# Side-chain choices in a minibinder for antibiotic biosynthesis monooxygenase

The starting design is a 78-residue minibinder that lays its second and third helices against the target, antibiotic biosynthesis monooxygenase.

Target sequence: MSIVRINAITVPPDAGNELMRRFEQRVGEVETMKGFESLELLRPADGDTWFVYTRWASEADFLGWVSSPAFARGHAEASEQPVAHGAELLSFDIVLEAAPISKDAA

Starting design: SSEWKRRLRELADRYISGEKISAEELHELFRLIVEHGTTKQGLAFYRINMQANALSPEYQAKTKDEVREIVEEVLAAN

Computed backbone of the complex, before any changes:
């Protein structure tokens, strides 16, 4: 069963556009990683906490990404010019999943 | 014996003591834990490193103790 790993980060109100630009530069690297299924950058509707929502085939695959050289380079740049000042890893297994029922299929 | 055990201990000791460690050296520490430890130990270090970047003073003391335990467990298992 696929897993979800979320980096929950606190981003000041004026740093959201910079965060989005940094993630656009990195998406092409992550989508080639073993076990990668999806990435969504979620802007909070309320408050300052953004989610980097990722879905992986396994926990080891997620670990492979966050320990990769490409990930390290992106984080070295972010550490030198941080836009976030609160971080937490939220961890979930997917235990139930449903997809829309297509009414046009026949 | 080997080269990776000595390097892991060297980087971990610097991290724990608060000595300056480059982003590349910090990632090398992480990769050594991932390569030689369990998935659980690697994820624990990743969580600690994320929280350290949050700049919480309370987390700095706790993260050093947790990193020491992870590294000692990795070394003892090998």
């Amino acid at each position: 069963m696929s897993i979800v790993r979320i980096n929950a980060i606190t981003v000041p109100p004026d740093a959201g556009n910079e965060l989005m630009r940094r993630f656009e530069q990195r998406v092409g690297e992550v989508e080639t990683m073993k076990g990668f299924e999806s990435l969504e950058l979620l802007r909070p509707a309320d408050g300052d906490t953004w989610f980097v929502y990722t879905r992986w085939a396994s926990e080891a695959d997620f670990l492979g990404w966050v320990s990769s050289p490409a990930f390290a380079r992106g984080h070295a740049e972010a550490s030198e010019q941080p836009v976030a000042h609160g971080a937490e890893l939220l961890s979930f297994d997917i235990v139930l999943e449903a997809a829309p029922i297509s009414k046009d299929a026949a | 014996s080997s080269e990776w055990k000595r390097r892991l201990r060297e980087l971990a000791d610097r991290y724990i003591s608060g000595e300056k460690i480059s982003a590349e050296e910090l990632h090398e520490l992480f990769r050594l834990i991932v390569e030689h430890g369990t998935t659980k130990q690697g994820l624990a270090f990743y969580r600690i490193n994320m929280q350290a970047n949050a700049l919480s003073p309370e987390y700095q003391a706790k993260t050093k103790d947790e990193v020491r335990e992870i590294v000692e467990e990795v070394l003892a298992a090998n």

On binder helix 2, His27, Phe30, Arg31 and Val34 gather around a target helix carrying Leu63, Val66 and Ser67. On helix 3, Thr39 and Leu43 meet the same helix, while Tyr46 and Met50 reach the target's strands at Asn7, Ala87 and Leu89.

Nothing here has been assayed; all structures and effects on binding are a model's predictions. Each candidate is made from and compared with the working design, the best one so far.

## Candidate 1: R31V/L43F

Binder Arg31 hydrogen-bonds to the backbone of target Ser67, and Leu43 rests on target Glu59, Phe62 and Leu63. If R31V/L43F were the only difference from the starting design, would binding remain the same?

Prediction: No, it would be expected to decrease. The binder cannot be placed reliably. Valine cannot make arginine's side-chain bond, and phenylalanine may crowd the target helix, so either could be responsible.

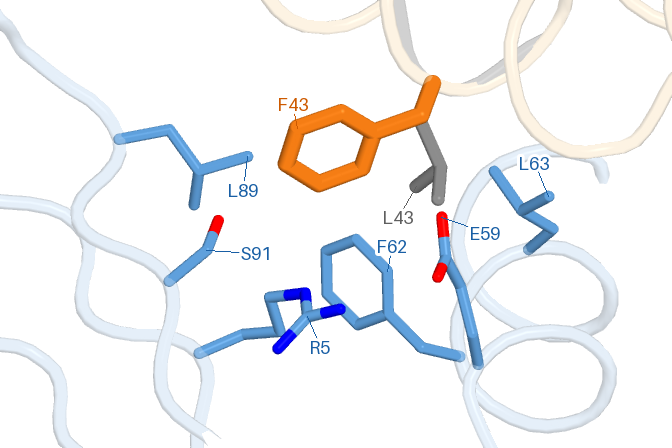
L43F near target Glu59, Phe62 and Leu63, with the old side chain gray, the new one orange and target residues blue. These views use one predicted model apiece and draw its polar contacts as dashes; the description keeps to bonds found in a majority of the models.

## Candidate 2: T39Q/Y46F

Binder Thr39 touches target Glu59 and Leu63. Tyr46, further along helix 3, hydrogen-bonds to target Asn7 and nestles among Phe62, Val66, Phe71 and Leu89. Does T39Q/Y46F leave binding unchanged?

Prediction: No, computed binding goes down, and no dependable pose emerges. Losing the tyrosine hydroxyl is a plausible cost, though it cannot be separated from the effect of the longer glutamine.

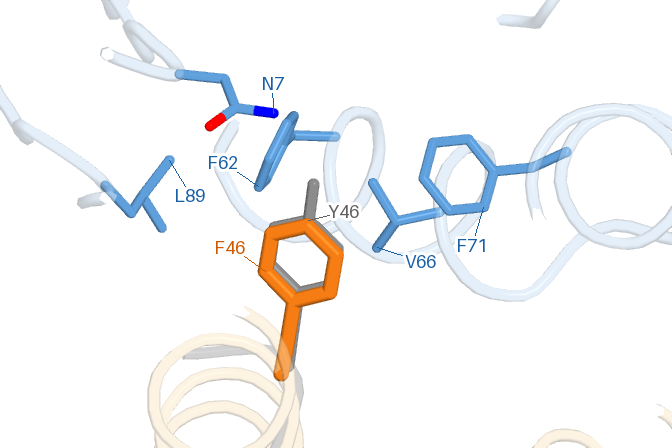
Y46F among target Asn7, Phe62, Val66, Phe71 and Leu89.

## Candidate 3: F30I/L43M

Binder Phe30 covers target Leu63, Val66 and Ser67, next to the patch under the binder's Leu43. Is F30I/L43M harmful or helpful to the complex?

Prediction: Harmful, with the modelled placement left uncertain. Both replacements are hydrophobic, which suggests that shape matters at one or both positions.

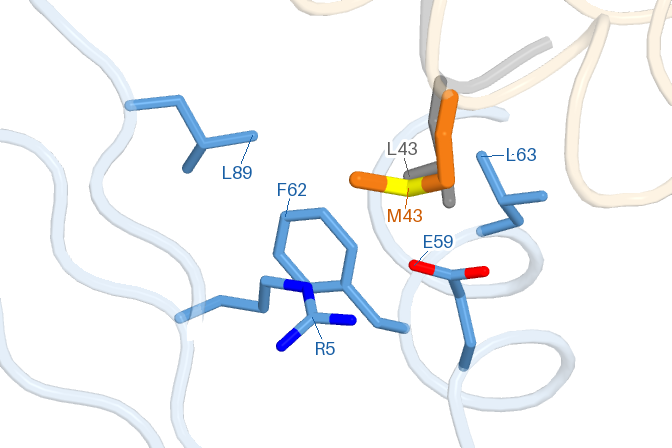
L43M beside target Glu59, Phe62 and Leu63.

## Candidate 4: T39L

Leucine replaces the binder's small, polar Thr39, which sits against target Glu59 and Leu63. Is T39L worth pursuing for binding?

Prediction: No, it is predicted to bind worse. Its position is too uncertain to assign contacts, but a bulkier, wholly nonpolar side chain may fit poorly beside the target's glutamate.

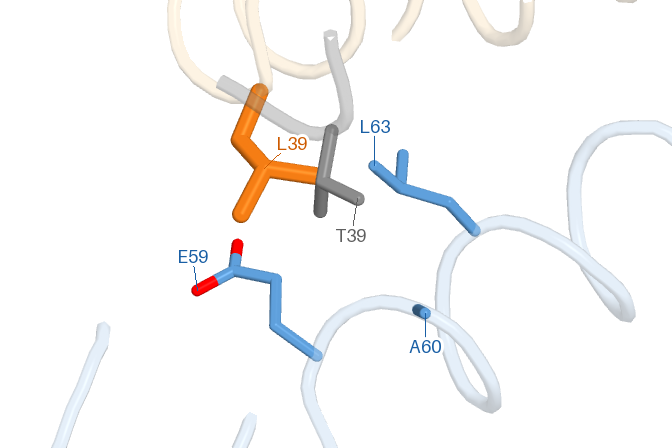
T39L with target Glu59, Ala60 and Leu63.

## Candidate 5: F30A/R31V

These mutations shorten neighbors on binder helix 2: Phe30, lying over target Leu63, Val66 and Ser67, and Arg31, bonded to that serine's backbone. Does binding survive F30A/R31V intact?

Prediction: No, it weakens in the model, which finds no convincing arrangement. The cause could be lost ring packing, the lost hydrogen bond or both.

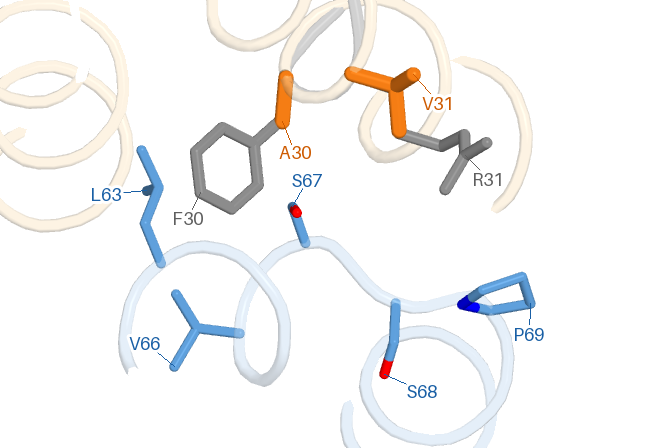
F30A/R31V laid onto the earlier design's pose, near target Leu63, Val66 and Ser67.

## Candidate 6: Q51D

Gln51, in the binder loop after helix 3, only grazes target Ala87. Does a shorter, negatively charged aspartate affect binding?

Prediction: It doesn't appear to. Asp51 makes no lasting target contact, and there is probably little to lose here in this pose. The starting design remains the working design.

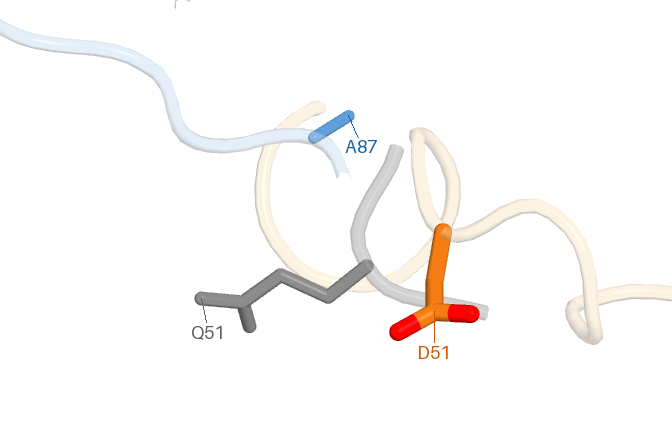
Q51D next to target Ala87.

## Candidate 7: F30L/A52P

Binder Phe30 leans on target Leu63, Val66 and Ser67, whereas Ala52, in the binder's loop, has no regular partner. If F30L/A52P were the only difference from the working design, would binding remain the same?

Prediction: No, it would be expected to increase greatly. Leu30 keeps target Val66 and Ser67, Pro52 settles against target Ala84, His85 and Gly86, and binder Thr39 gains target Ala60. Proline may stiffen the loop in a shape that suits the target strand, though neither mutation is tested alone. Both enter the working design.

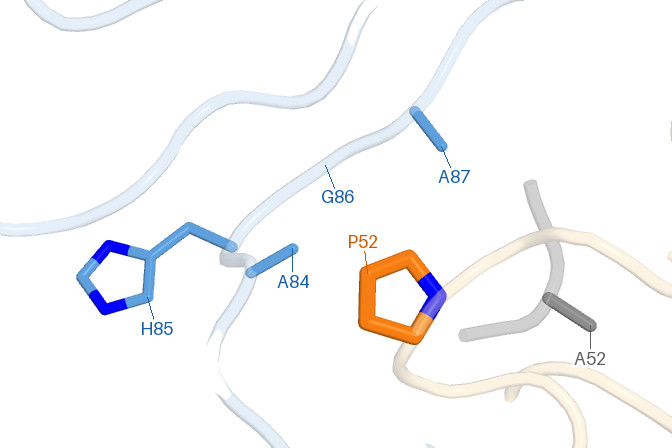
A52P by target Ala84, His85 and Gly86, with the old binder laid onto the new pose.

## Candidate 8: N49D/L55E

In the working design, binder Asn49 hydrogen-bonds through its backbone to target His75, and loop residue Leu55 touches target Ser79. Does N49D/L55E leave binding unchanged?

Prediction: No, computed binding goes down sharply. Neither new residue stays in contact. Binder Leu43 also loses target Phe62 and Leu63, and binder Gln51 loses a bond to the backbone of target Ala87. The added negative charges may favor water over the interface, shifting helix 3.

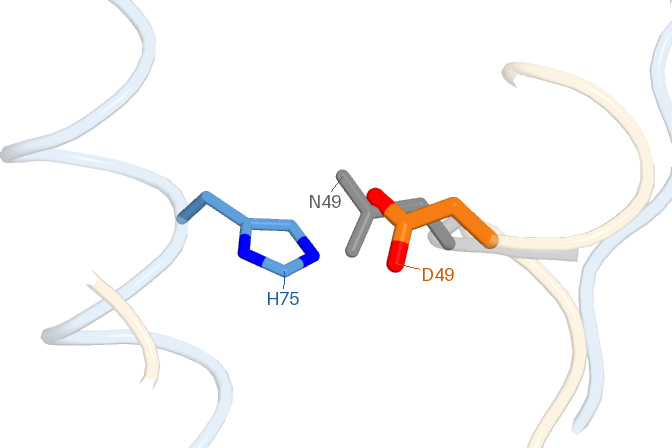
N49D beside target His75.

## Candidate 9: R31M/R47M

Binder Arg31 now just brushes target Ser67. Arg47, on helix 3, lies against target Leu89 and hydrogen-bonds to its backbone and to Ser91. Is R31M/R47M harmful or helpful to the complex?

Prediction: Very harmful, and the model offers no trustworthy pose. Methionine keeps much of arginine's length without its charge or hydrogen-bond donors. Losing the bonds to the strand may matter, but position 31 could contribute too.

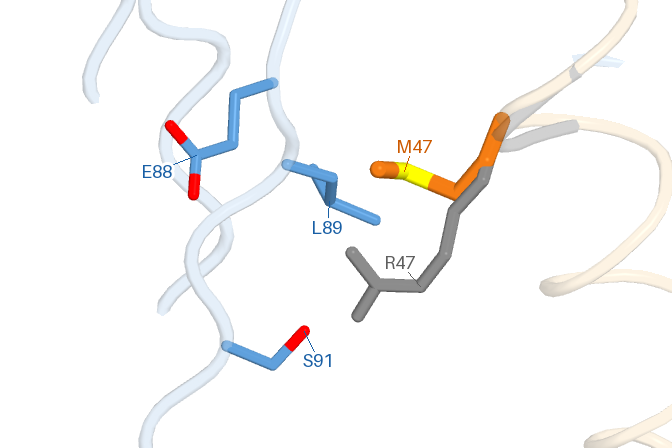
R47M alongside target Glu88, Leu89 and Ser91.

## Candidate 10: R31N/Q51A

Binder Arg31 has only glancing contact with target Ser67, while Gln51 hydrogen-bonds to the backbone of target Ala87. Is R31N/Q51A worth pursuing for binding?

Prediction: No, it is predicted to bind far worse, with no reliable placement. Alanine gives up the glutamine's bond, but these modest contacts do not readily explain so large a drop.

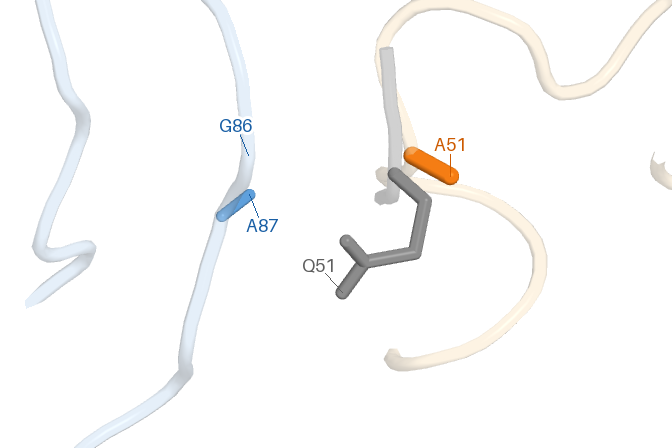
Q51A near target Gly86 and Ala87.

## Candidate 11: H27R

His27, on binder helix 2, hydrogen-bonds to the backbone of target Ser67 and Ser68 and rests against Ser67 and Ala72. Does binding survive H27R intact?

Prediction: No, modelled binding weakens greatly. Arg27 reaches instead to target Phe71, Ala72 and His75, hydrogen-bonding to the last, and binder Arg31 settles on target Ser67. These contacts apparently cannot replace the backbone bonds of the compact histidine.

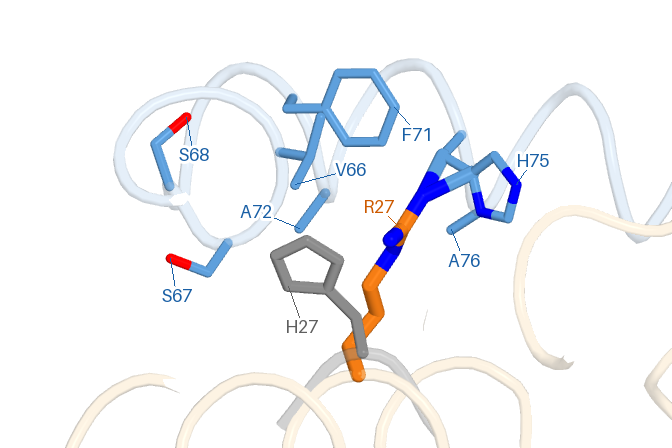
H27R with target Ser67, Ser68, Phe71, Ala72 and His75.

## Candidate 12: V34M

Val34, on binder helix 2, sits against target Leu63 and Ser67. Does a longer, more flexible methionine affect binding?

Prediction: It seems to: predicted binding is much weaker. Met34 keeps only target Leu63. Binder His27 loses its bond to target Ser68, and binder Leu30 and Thr39 part from target Ser67 and Ala60, respectively. The extra length probably wedges the helices apart.

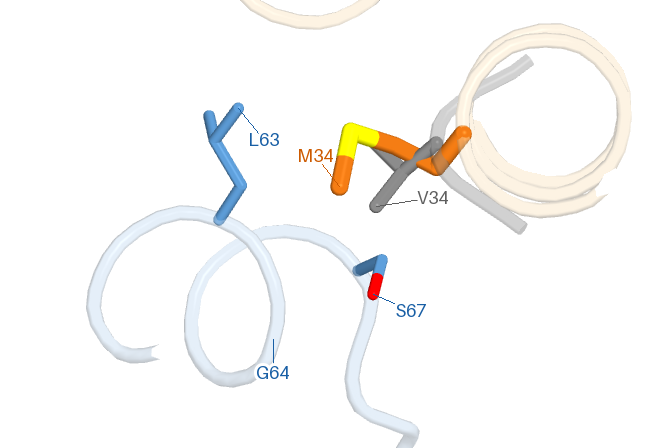
V34M facing target Leu63, Gly64 and Ser67.

## Candidate 13: T39S/M50Q

Binder Thr39 touches target Glu59, Ala60 and Leu63, and Met50 spreads over target Asn7, Ala87, Glu88 and Leu89. If T39S/M50Q were the only difference from the working design, would binding remain the same?

Prediction: No, it would be expected to decrease. Ser39 retains only target Glu59, Gln50 retains only target Ala87, and binder Arg47 loses its bond to target Leu89. Both mutations remove nonpolar surface, which likely loosens the packing of helix 3.

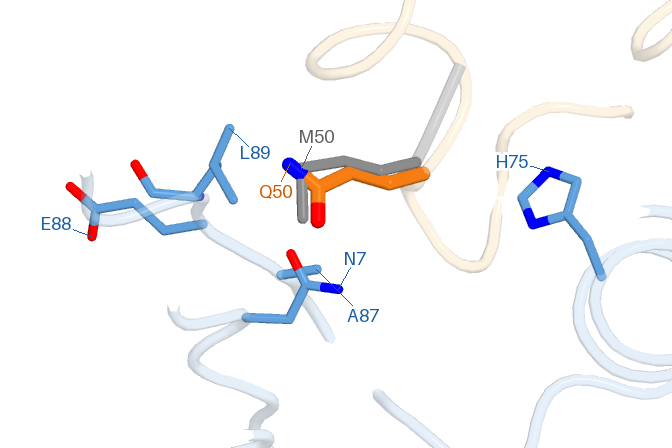
M50Q among target Asn7, Ala87, Glu88 and Leu89.

## Candidate 14: N49Y

Asn49, on binder helix 3, engages target His75 only through its own backbone. Does N49Y leave binding unchanged?

Prediction: No, computed binding goes up. Tyr49 keeps the backbone bond and lays its ring against target Phe71 and His75. An aromatic side chain probably suits these rings, covering surface that asparagine leaves unused. N49Y joins F30L/A52P in the working design.

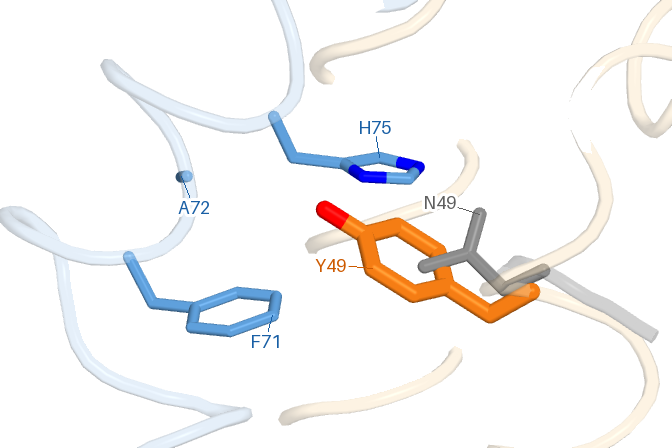
N49Y beside target Phe71, Ala72 and His75.

## Candidate 15: Q51I

Binder Gln51 touches target Ala87 and hydrogen-bonds to its backbone. Is nonpolar isoleucine harmful or helpful to the complex?

Prediction: Neither; the modelled effect is roughly neutral. Ile51 keeps the contact without the bond, suggesting that the bond is worth little or that nonpolar packing offsets its loss. The working design keeps Gln51.

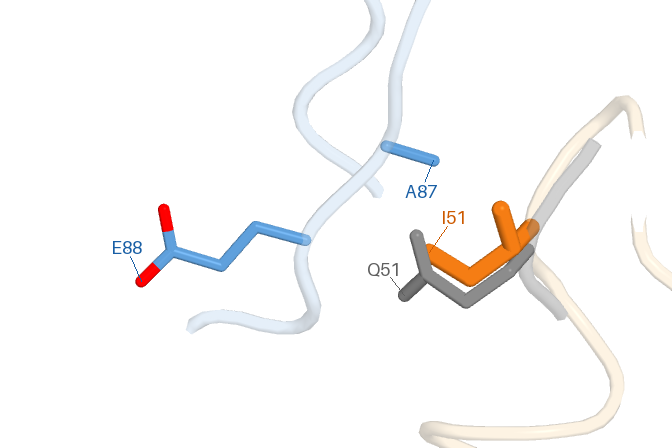
Q51I near target Ala87 and Glu88.

## Candidate 16: H27F/L30F

Binder His27 now hydrogen-bonds to the backbone of target Val66 and Ser68 and touches Ser67, Ser68 and Ala72. Binder Leu30 rests on target Val66. Is H27F/L30F worth pursuing for binding?

Prediction: No, it is predicted to bind worse. Phe27 covers target Ser67, Ser68, Pro69 and Ala72, Phe30 covers target Leu63, Val66 and Ser67, and binder Arg31 touches and bonds to target Ser67. The broader packing may not repay the loss of histidine's bonds, although restoring Phe30 could carry its own cost.

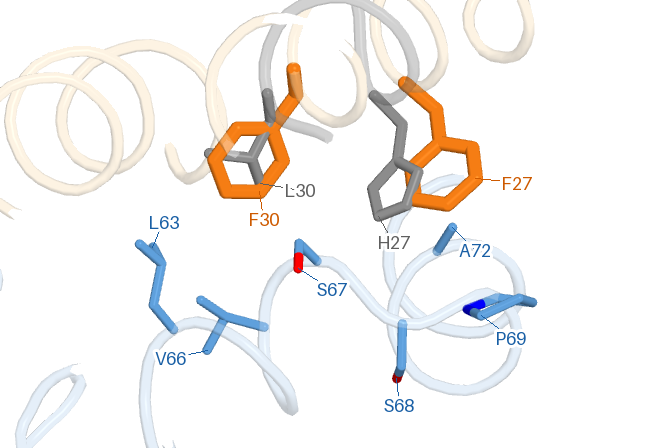
H27F/L30F with target Leu63, Val66, Ser67, Ser68, Pro69 and Ala72.

## The design carrying F30L/N49Y/A52P

The best design overall is candidate 14. It is predicted to bind far better than the starting design, and its interface is modelled with confidence.

Final sequence: SSEWKRRLRELADRYISGEKISAEELHELLRLIVEHGTTKQGLAFYRIYMQPNALSPEYQAKTKDEVREIVEEVLAAN

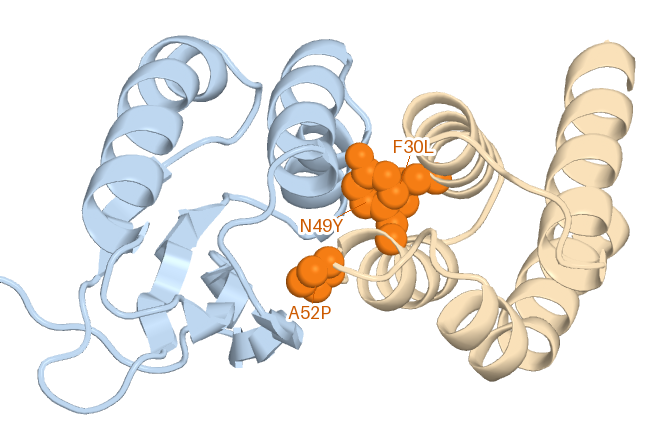
The whole final complex, with the target pale blue, the binder pale orange and the F30L/N49Y/A52P side chains as orange spheres.

## What this target wants from a binder

Along the target helix bearing Leu63 and Ser67, the predictions favor compact binder side chains: histidine at 27 for hydrogen bonds to the target backbone, valine at 34, threonine at 39, and leucines at 30 and 43. Single mutations support the choices at 27, 34 and 39, where longer replacements lower predicted binding.

Toward the target's aromatic residues and strands, they favor binder Tyr46 bonding to target Asn7, Tyr49 against target Phe71 and His75, Arg47 and Met50 over target Leu89, and Pro52 beside target Ala84 and Gly86. Of these, only Tyr49 is isolated, and the gain with Pro52 is shared with Leu30. Binder position 51 is more tolerant, with aspartate and isoleucine each about neutral where tried.

The predictions argue against extra length at binder positions 27, 34 and 39, paired acids at 49 and 55, and trimming nonpolar surface from 39 and 50 together. Binder Arg31 is also best kept: every candidate replacing it fares worse, although each carries another mutation and the final contacts do not explain its role.